# Tuning a minibinder against tubulin-specific chaperone A

Target, tubulin-specific chaperone A from Fungi incertae sedis: MSTIQRHLEIKTGVVKRIYKEGLYYIKEKDQQQAKIDKMVENGEDEYDIKKQREVLDETLRMIPDGKKRLAAAYQELQTLVLQNAEEPSVNATKEFKNASELLKEIEL

Starting binder, 72 residues: DKKAIEARIRDALWEKADLILFASSSPDPKIRKYTAEAFLKVLDVFKFYAKEFPGLLDDYEEIKKIYDKYFQ

The site lay on the target's helices, running from a basic and hydrophobic stretch around Arg6, Ile10 and Arg17 to a region of tyrosines and glutamates, including Glu21, Tyr25 and Glu58. The binder met it mainly with its first helix, helped by the end of its third. All structures and binding outcomes here were computed, not measured.

Each trial made replacements in the best binder so far, called the parent sequence, and was compared with it.

## Trial 1

Lysine 3 to arginine and aspartate 11 to glutamate left computed binding about level. Arg3 kept the lysine's packing on target Tyr25 and salt bridge to Glu28, adding a hydrogen bond to Thr59. Glu11 rested against target Arg69, where aspartate had formed a salt bridge. Both replacements preserved charge, and neither was kept.

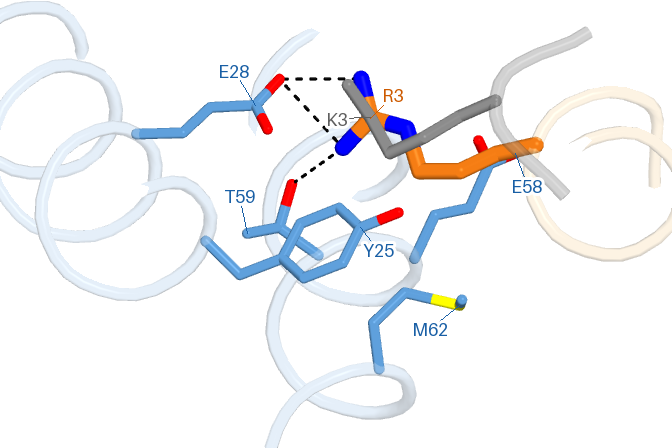
Lysine 3 to arginine near target Tyr25, Glu28 and Thr59, with the old side chain gray, the new one orange and target residues blue. Only one of the repeated predictions is pictured each time, with dashes for its possible hydrogen bonds; the text goes by what most predictions agree on, which may be fewer bonds.

## Trial 2

Glutamate 15 to aspartate made no real difference to the prediction. Neither side chain in this first-helix position held a steady contact with the target, which probably explains the indifference. The parent sequence stayed.

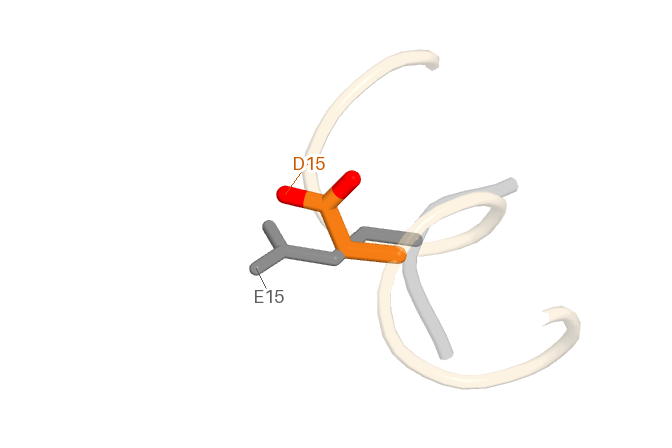
Glutamate 15 to aspartate, with no target residue near enough to draw.

## Trial 3

With tryptophan 14 to phenylalanine, computed binding went down, and tryptophan was retained. Both rings lay against target Arg17, but binder Leu21 lost its hold on target Arg6. Aromatic faces pair well with arginine, and the larger tryptophan ring may have covered it better.

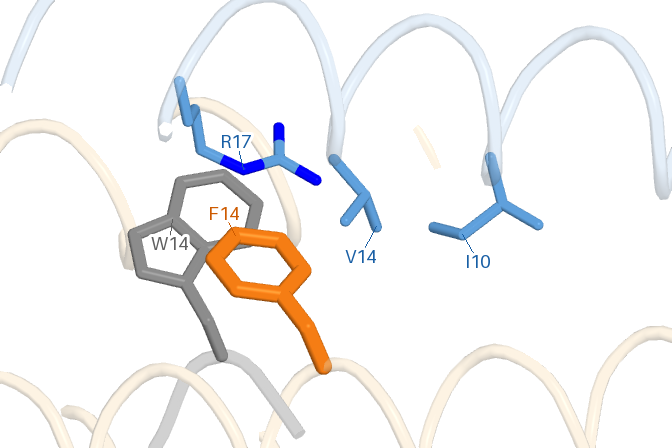
Tryptophan 14 to phenylalanine beside target Ile10, Val14 and Arg17.

## Trial 4

Alanine 7 to serine with aspartate 18 to glutamate finished about even in the prediction. Ser7 hydrogen-bonded to target Glu21, which alanine had only grazed. The longer Glu18 kept its contacts with target Ile10 and Arg17 and also reached Val14. Some packing was lost elsewhere, and the pair was set aside.

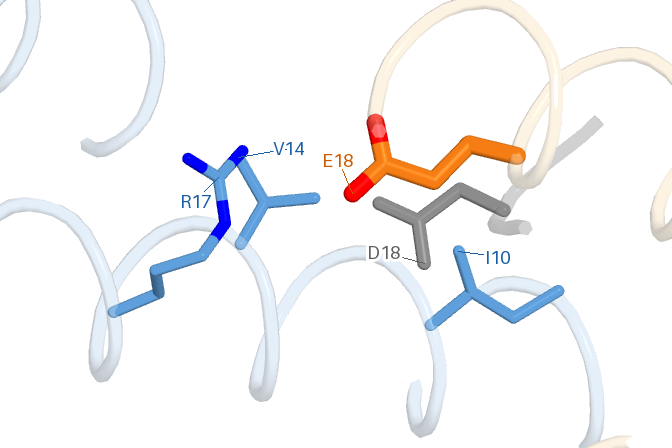
Aspartate 18 to glutamate near target Ile10, Val14 and Arg17.

## Trial 5

Aspartate 1 to serine and serine 24 to glycine came out behind in the prediction and were dropped. At the binder's tip, Ser1 replaced a like-charge encounter with target Glu58 by a hydrogen bond. Gly24 bonded to target Arg6 through its backbone, but binder Leu21 let go of that arginine and Lys3 left target Tyr25. Glycine can loosen a helix, though neither replacement could be blamed alone.

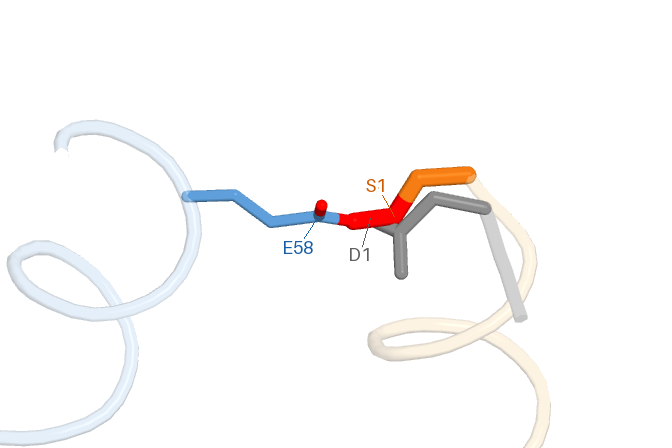
Aspartate 1 to serine beside target Glu58.

## Trial 6

Computed binding held steady after tyrosine 70 to isoleucine. From the third helix, the tyrosine had packed on target Met1 and Arg6 and hydrogen-bonded to Glu9, whereas isoleucine made no lasting contact. Either those interactions mattered little or gains at the binder's other end offset them. Tyr70 remained.

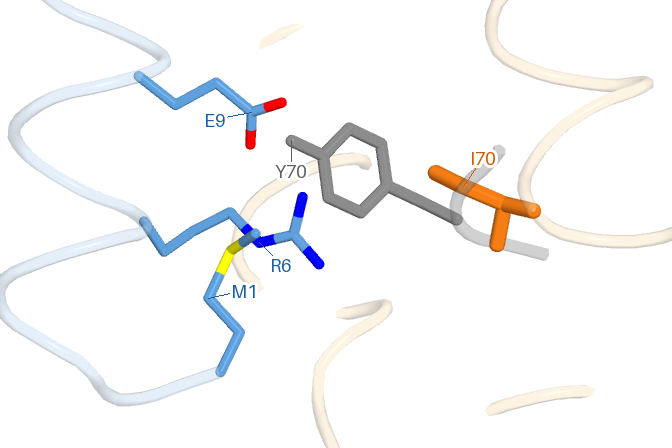
Tyrosine 70 to isoleucine near target Met1, Arg6 and Glu9.

## Trial 7

Lysine 3 to tyrosine and leucine 21 to glutamine roughly tied with the parent sequence in the prediction. Tyr3 gave up the salt bridge to target Glu28 but lay against Tyr24 and Tyr25, hydrogen-bonding to the former. Gln21, like leucine, touched target Ile10 and bonded to Arg6, while binder Ser24 lost its bond to that arginine. The exchanges may have cancelled, and neither was adopted.

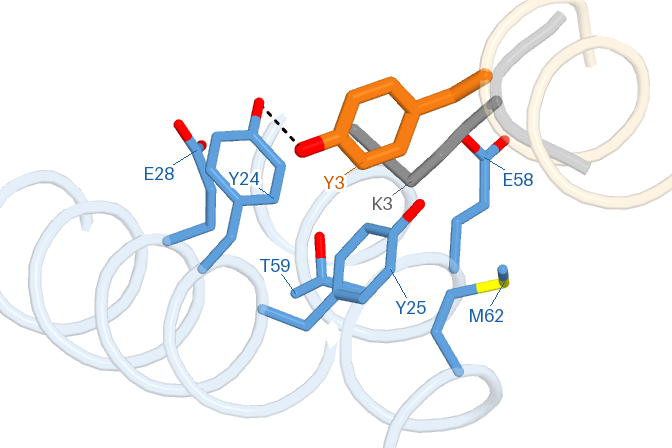
Lysine 3 to tyrosine among target Tyr24, Tyr25, Glu28 and Met62.

## Trial 8

Aspartate 1 to lysine left computed binding essentially unchanged and was not kept. Reversing the charge removed the repulsion with target Glu58, yet produced backbone hydrogen bonds instead of a salt bridge. Charge at this presumably mobile chain end seemed to count for little.

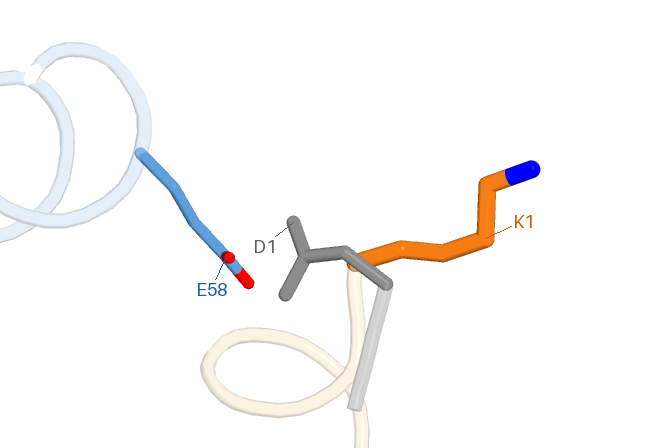
Aspartate 1 to lysine beside target Glu58.

## Trial 9

Lysine 3 to tyrosine, now with aspartate 11 to glutamine, came out level in the prediction. This time Tyr3 merely brushed the target's tyrosines. Neutral Gln11 escaped the repulsion from target Glu21 but traded the Arg69 salt bridge for simple packing, perhaps an even exchange. The parent sequence stood.

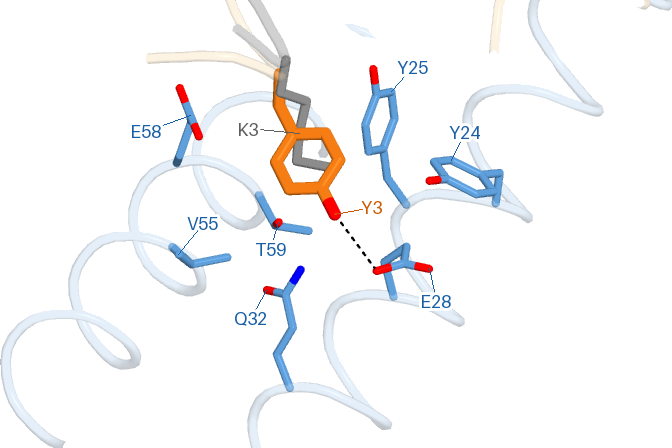
Lysine 3 to tyrosine near target Tyr24, Tyr25, Glu28 and Gln32.

## Trial 10

Aspartate 18 to glutamate and phenylalanine 22 to leucine moved computed binding neither up nor down. Glu18 held the salt bridge to target Arg17 while shifting from Ile10 to Val14. Leu22 touched target His7 and Ile10, where phenylalanine had touched Thr3 and His7. An aromatic ring thus seemed dispensable here, though neither replacement was kept.

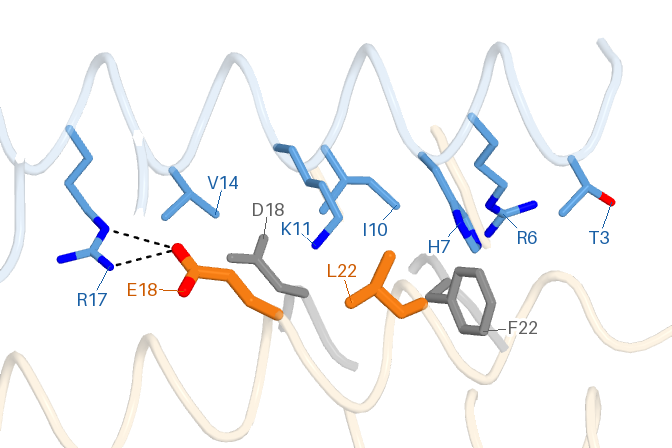
Phenylalanine 22 to leucine and aspartate 18 to glutamate along target His7, Ile10, Val14 and Arg17.

## Trial 11

Phenylalanine 22 to glutamine with serine 25 to glutamine drew about even in the prediction. The binder shifted, bringing Gln22 to target Val14 and moving position 25 from target Arg6 to His7 and Ile10. Gln25 thereby occupied part of the surface that phenylalanine had left, possibly compensating for it. The parent sequence was retained.

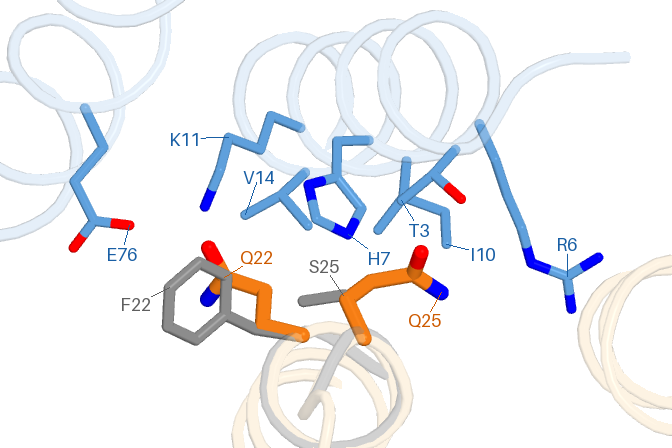
Phenylalanine 22 to glutamine and serine 25 to glutamine near target His7, Ile10 and Val14, with the old binder laid onto the new pose.

## Trial 12

Phenylalanine 22 to asparagine fell behind in the prediction and was discarded. Asn22 hydrogen-bonded to target His7 but no longer reached Thr3, and binder Asp18 lost its salt bridge to target Arg17. A side chain both short and polar probably covered this patch too poorly.

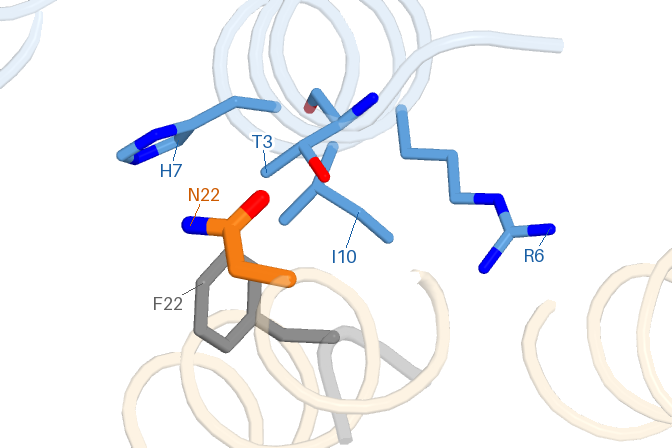
Phenylalanine 22 to asparagine beside target Thr3, Arg6, His7 and Ile10.

## Trial 13

Tryptophan 14 to aspartate sent computed binding sharply down, so tryptophan stayed. An acid might seem a natural partner for target Arg17, but the binder could no longer be placed reliably. Together with the phenylalanine result, this suggested that the position needed a broad ring more than an opposite charge.

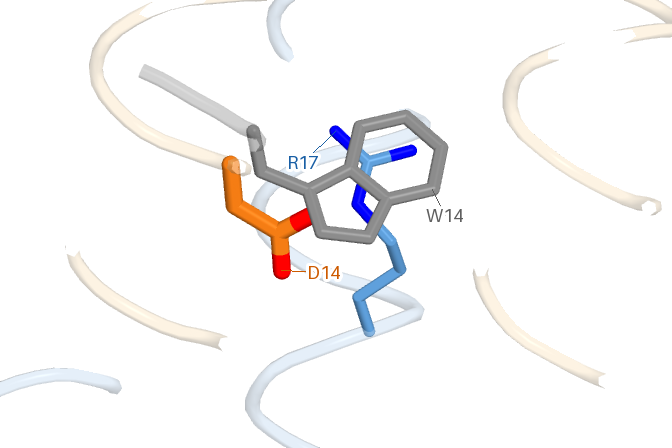
Tryptophan 14 to aspartate beside target Arg17.

## Trial 14

Phenylalanine 22 to methionine and lysine 69 to histidine came out ahead in the prediction and formed the new parent sequence. Flexible, hydrophobic Met22 kept the contacts with target Thr3 and His7 and spread onto Arg6 and Ile10. In the third helix, His69 had no steady partner, shedding both lysine's salt bridge to target Glu9 and its unfavorable closeness to Lys94. Better packing or relieved repulsion could have been responsible.

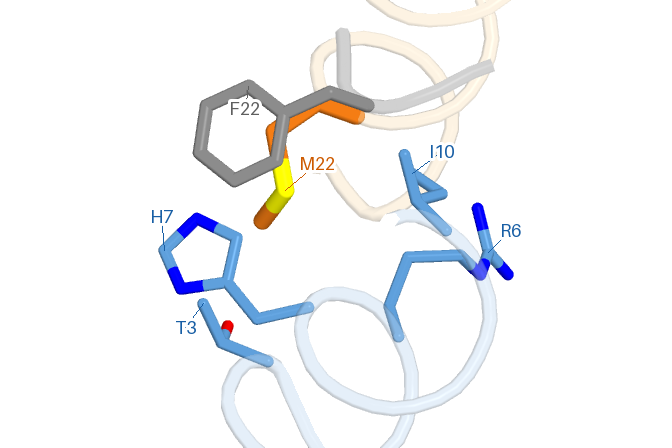
Phenylalanine 22 to methionine among target Thr3, Arg6, His7 and Ile10.

## Trial 15

After arginine 10 to serine and leucine 21 to isoleucine, computed binding dropped steeply, and both were rejected. Arg10 had formed a salt bridge with target Glu21; Ser10 bonded to target Arg17 instead. Ile21 touched target Arg6 but gave up leucine's packing on Ile10. The binder shifted, and its Asp18 parted from target Arg17. Losing the long cation or adding a branch near the backbone could each have unseated the helix.

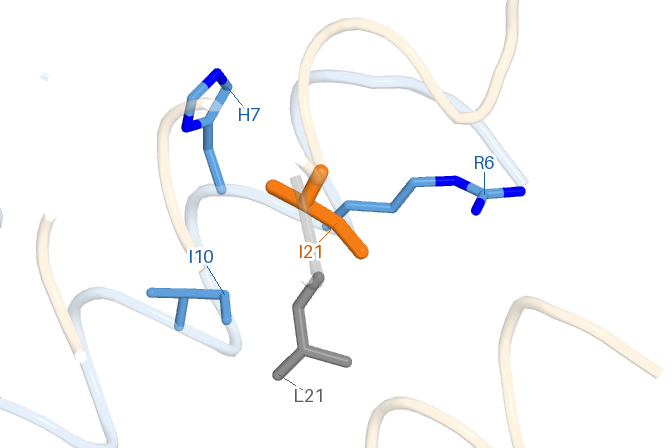
Leucine 21 to isoleucine near target Arg6, His7 and Ile10.

## Trial 16

Aspartate 1 to serine and serine 24 to glycine, applied to the newer parent sequence, left computed binding about the same and were not kept. Ser1 again hydrogen-bonded to target Glu58, this time forfeiting a salt bridge to Arg61, and Gly24 again met target Arg6 through its backbone. The contrast with trial 5 suggested that the pair's effect depended on the surrounding sequence.

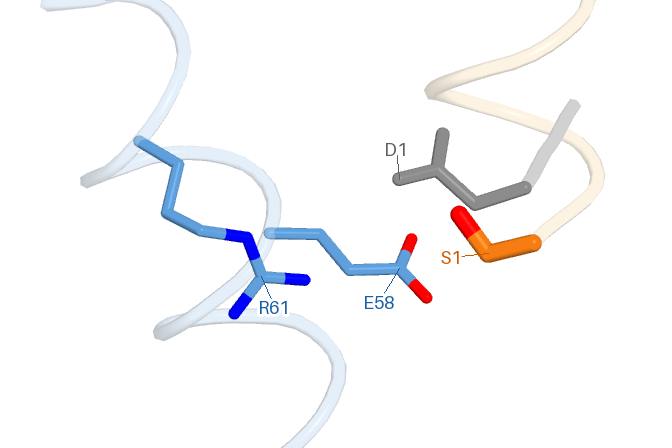
Aspartate 1 to serine beside target Glu58 and Arg61.

## Trial 17

With aspartate 11 to histidine, computed binding went up strongly, and the replacement was carried forward. Aspartate had been caught between attraction to target Arg69 and repulsion from Glu21. Histidine, which can both donate and accept hydrogen bonds, bonded to both and packed against the arginine. Glutamate and glutamine had brought no gain in their paired trials, so the ring's shape and bonding probably mattered beyond the loss of charge.

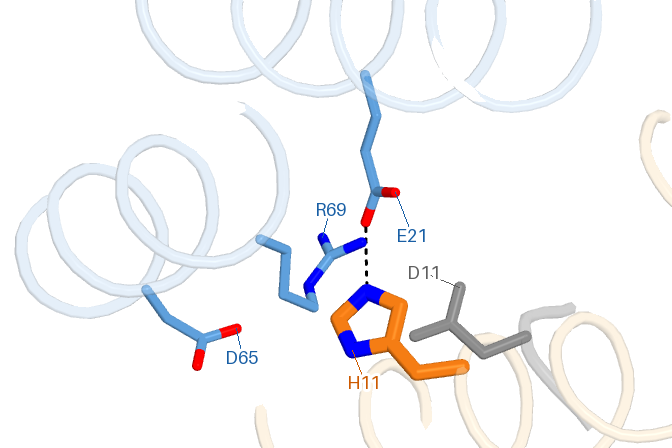
Aspartate 11 to histidine near target Glu21, Asp65 and Arg69.

## Trial 18

Lysine 3 to phenylalanine with glutamate 15 to aspartate pulled ahead in the prediction, and both were kept. Phe3 surrendered the salt bridge to target Glu28 and nestled against Tyr24, Tyr25, Glu28 and Met62, a largely aromatic and hydrophobic surface. Asp15 gained a salt bridge to target Arg69, while binder His11 lost its bond to target Glu21. Aspartate 15 had changed nothing in trial 2, but that was before His11, so the credit could not be assigned to either replacement.

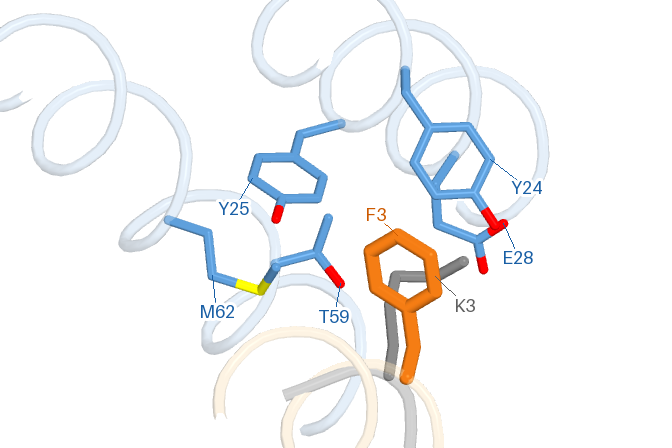
Lysine 3 to phenylalanine among target Tyr24, Tyr25, Glu28 and Met62, with the old binder laid onto the new pose.

## What the target wanted

The best design carried Phe3, His11, Asp15, Met22 and His69. It came out far ahead of the start in the prediction, with a confidently modelled interface.

Final binder: DKFAIEARIRHALWDKADLILMASSSPDPKIRKYTAEAFLKVLDVFKFYAKEFPGLLDDYEEIKKIYDHYFQ

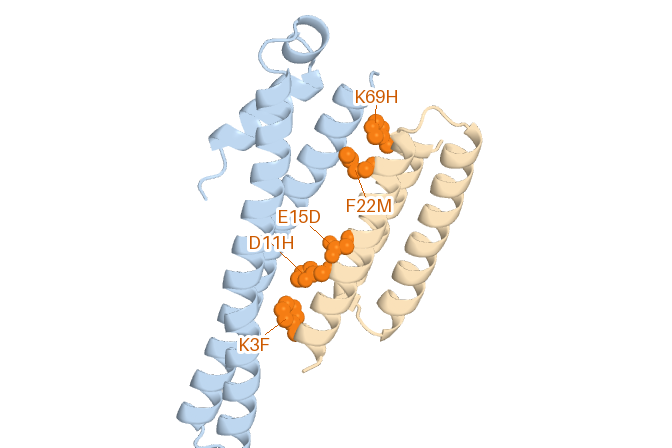
The final complex, with the target pale blue, the binder pale orange and side chains that differ from the start as orange spheres.

The predictions favored an interface carried by the binder's first helix. The clearest preferences were tryptophan at 14, against target Arg17, and histidine at 11, which ended up bonded to target Tyr25 and Arg69. Paired replacements also supported phenylalanine at 3 by the target's tyrosines, an acid at 15 facing target Arg69, and a flexible hydrophobic side chain at 22 over target His7 and Ile10. Binder Arg10, Leu21 and an acid at 18 lined the same face, while positions 1 and 70 were tolerant of the changes tried.

The predictions disfavored a smaller ring or an acid at 14, asparagine at 22, and serine at 10 combined with isoleucine at 21. Overall, they favored side chains that fitted and covered the target's surface over merely matching its charges.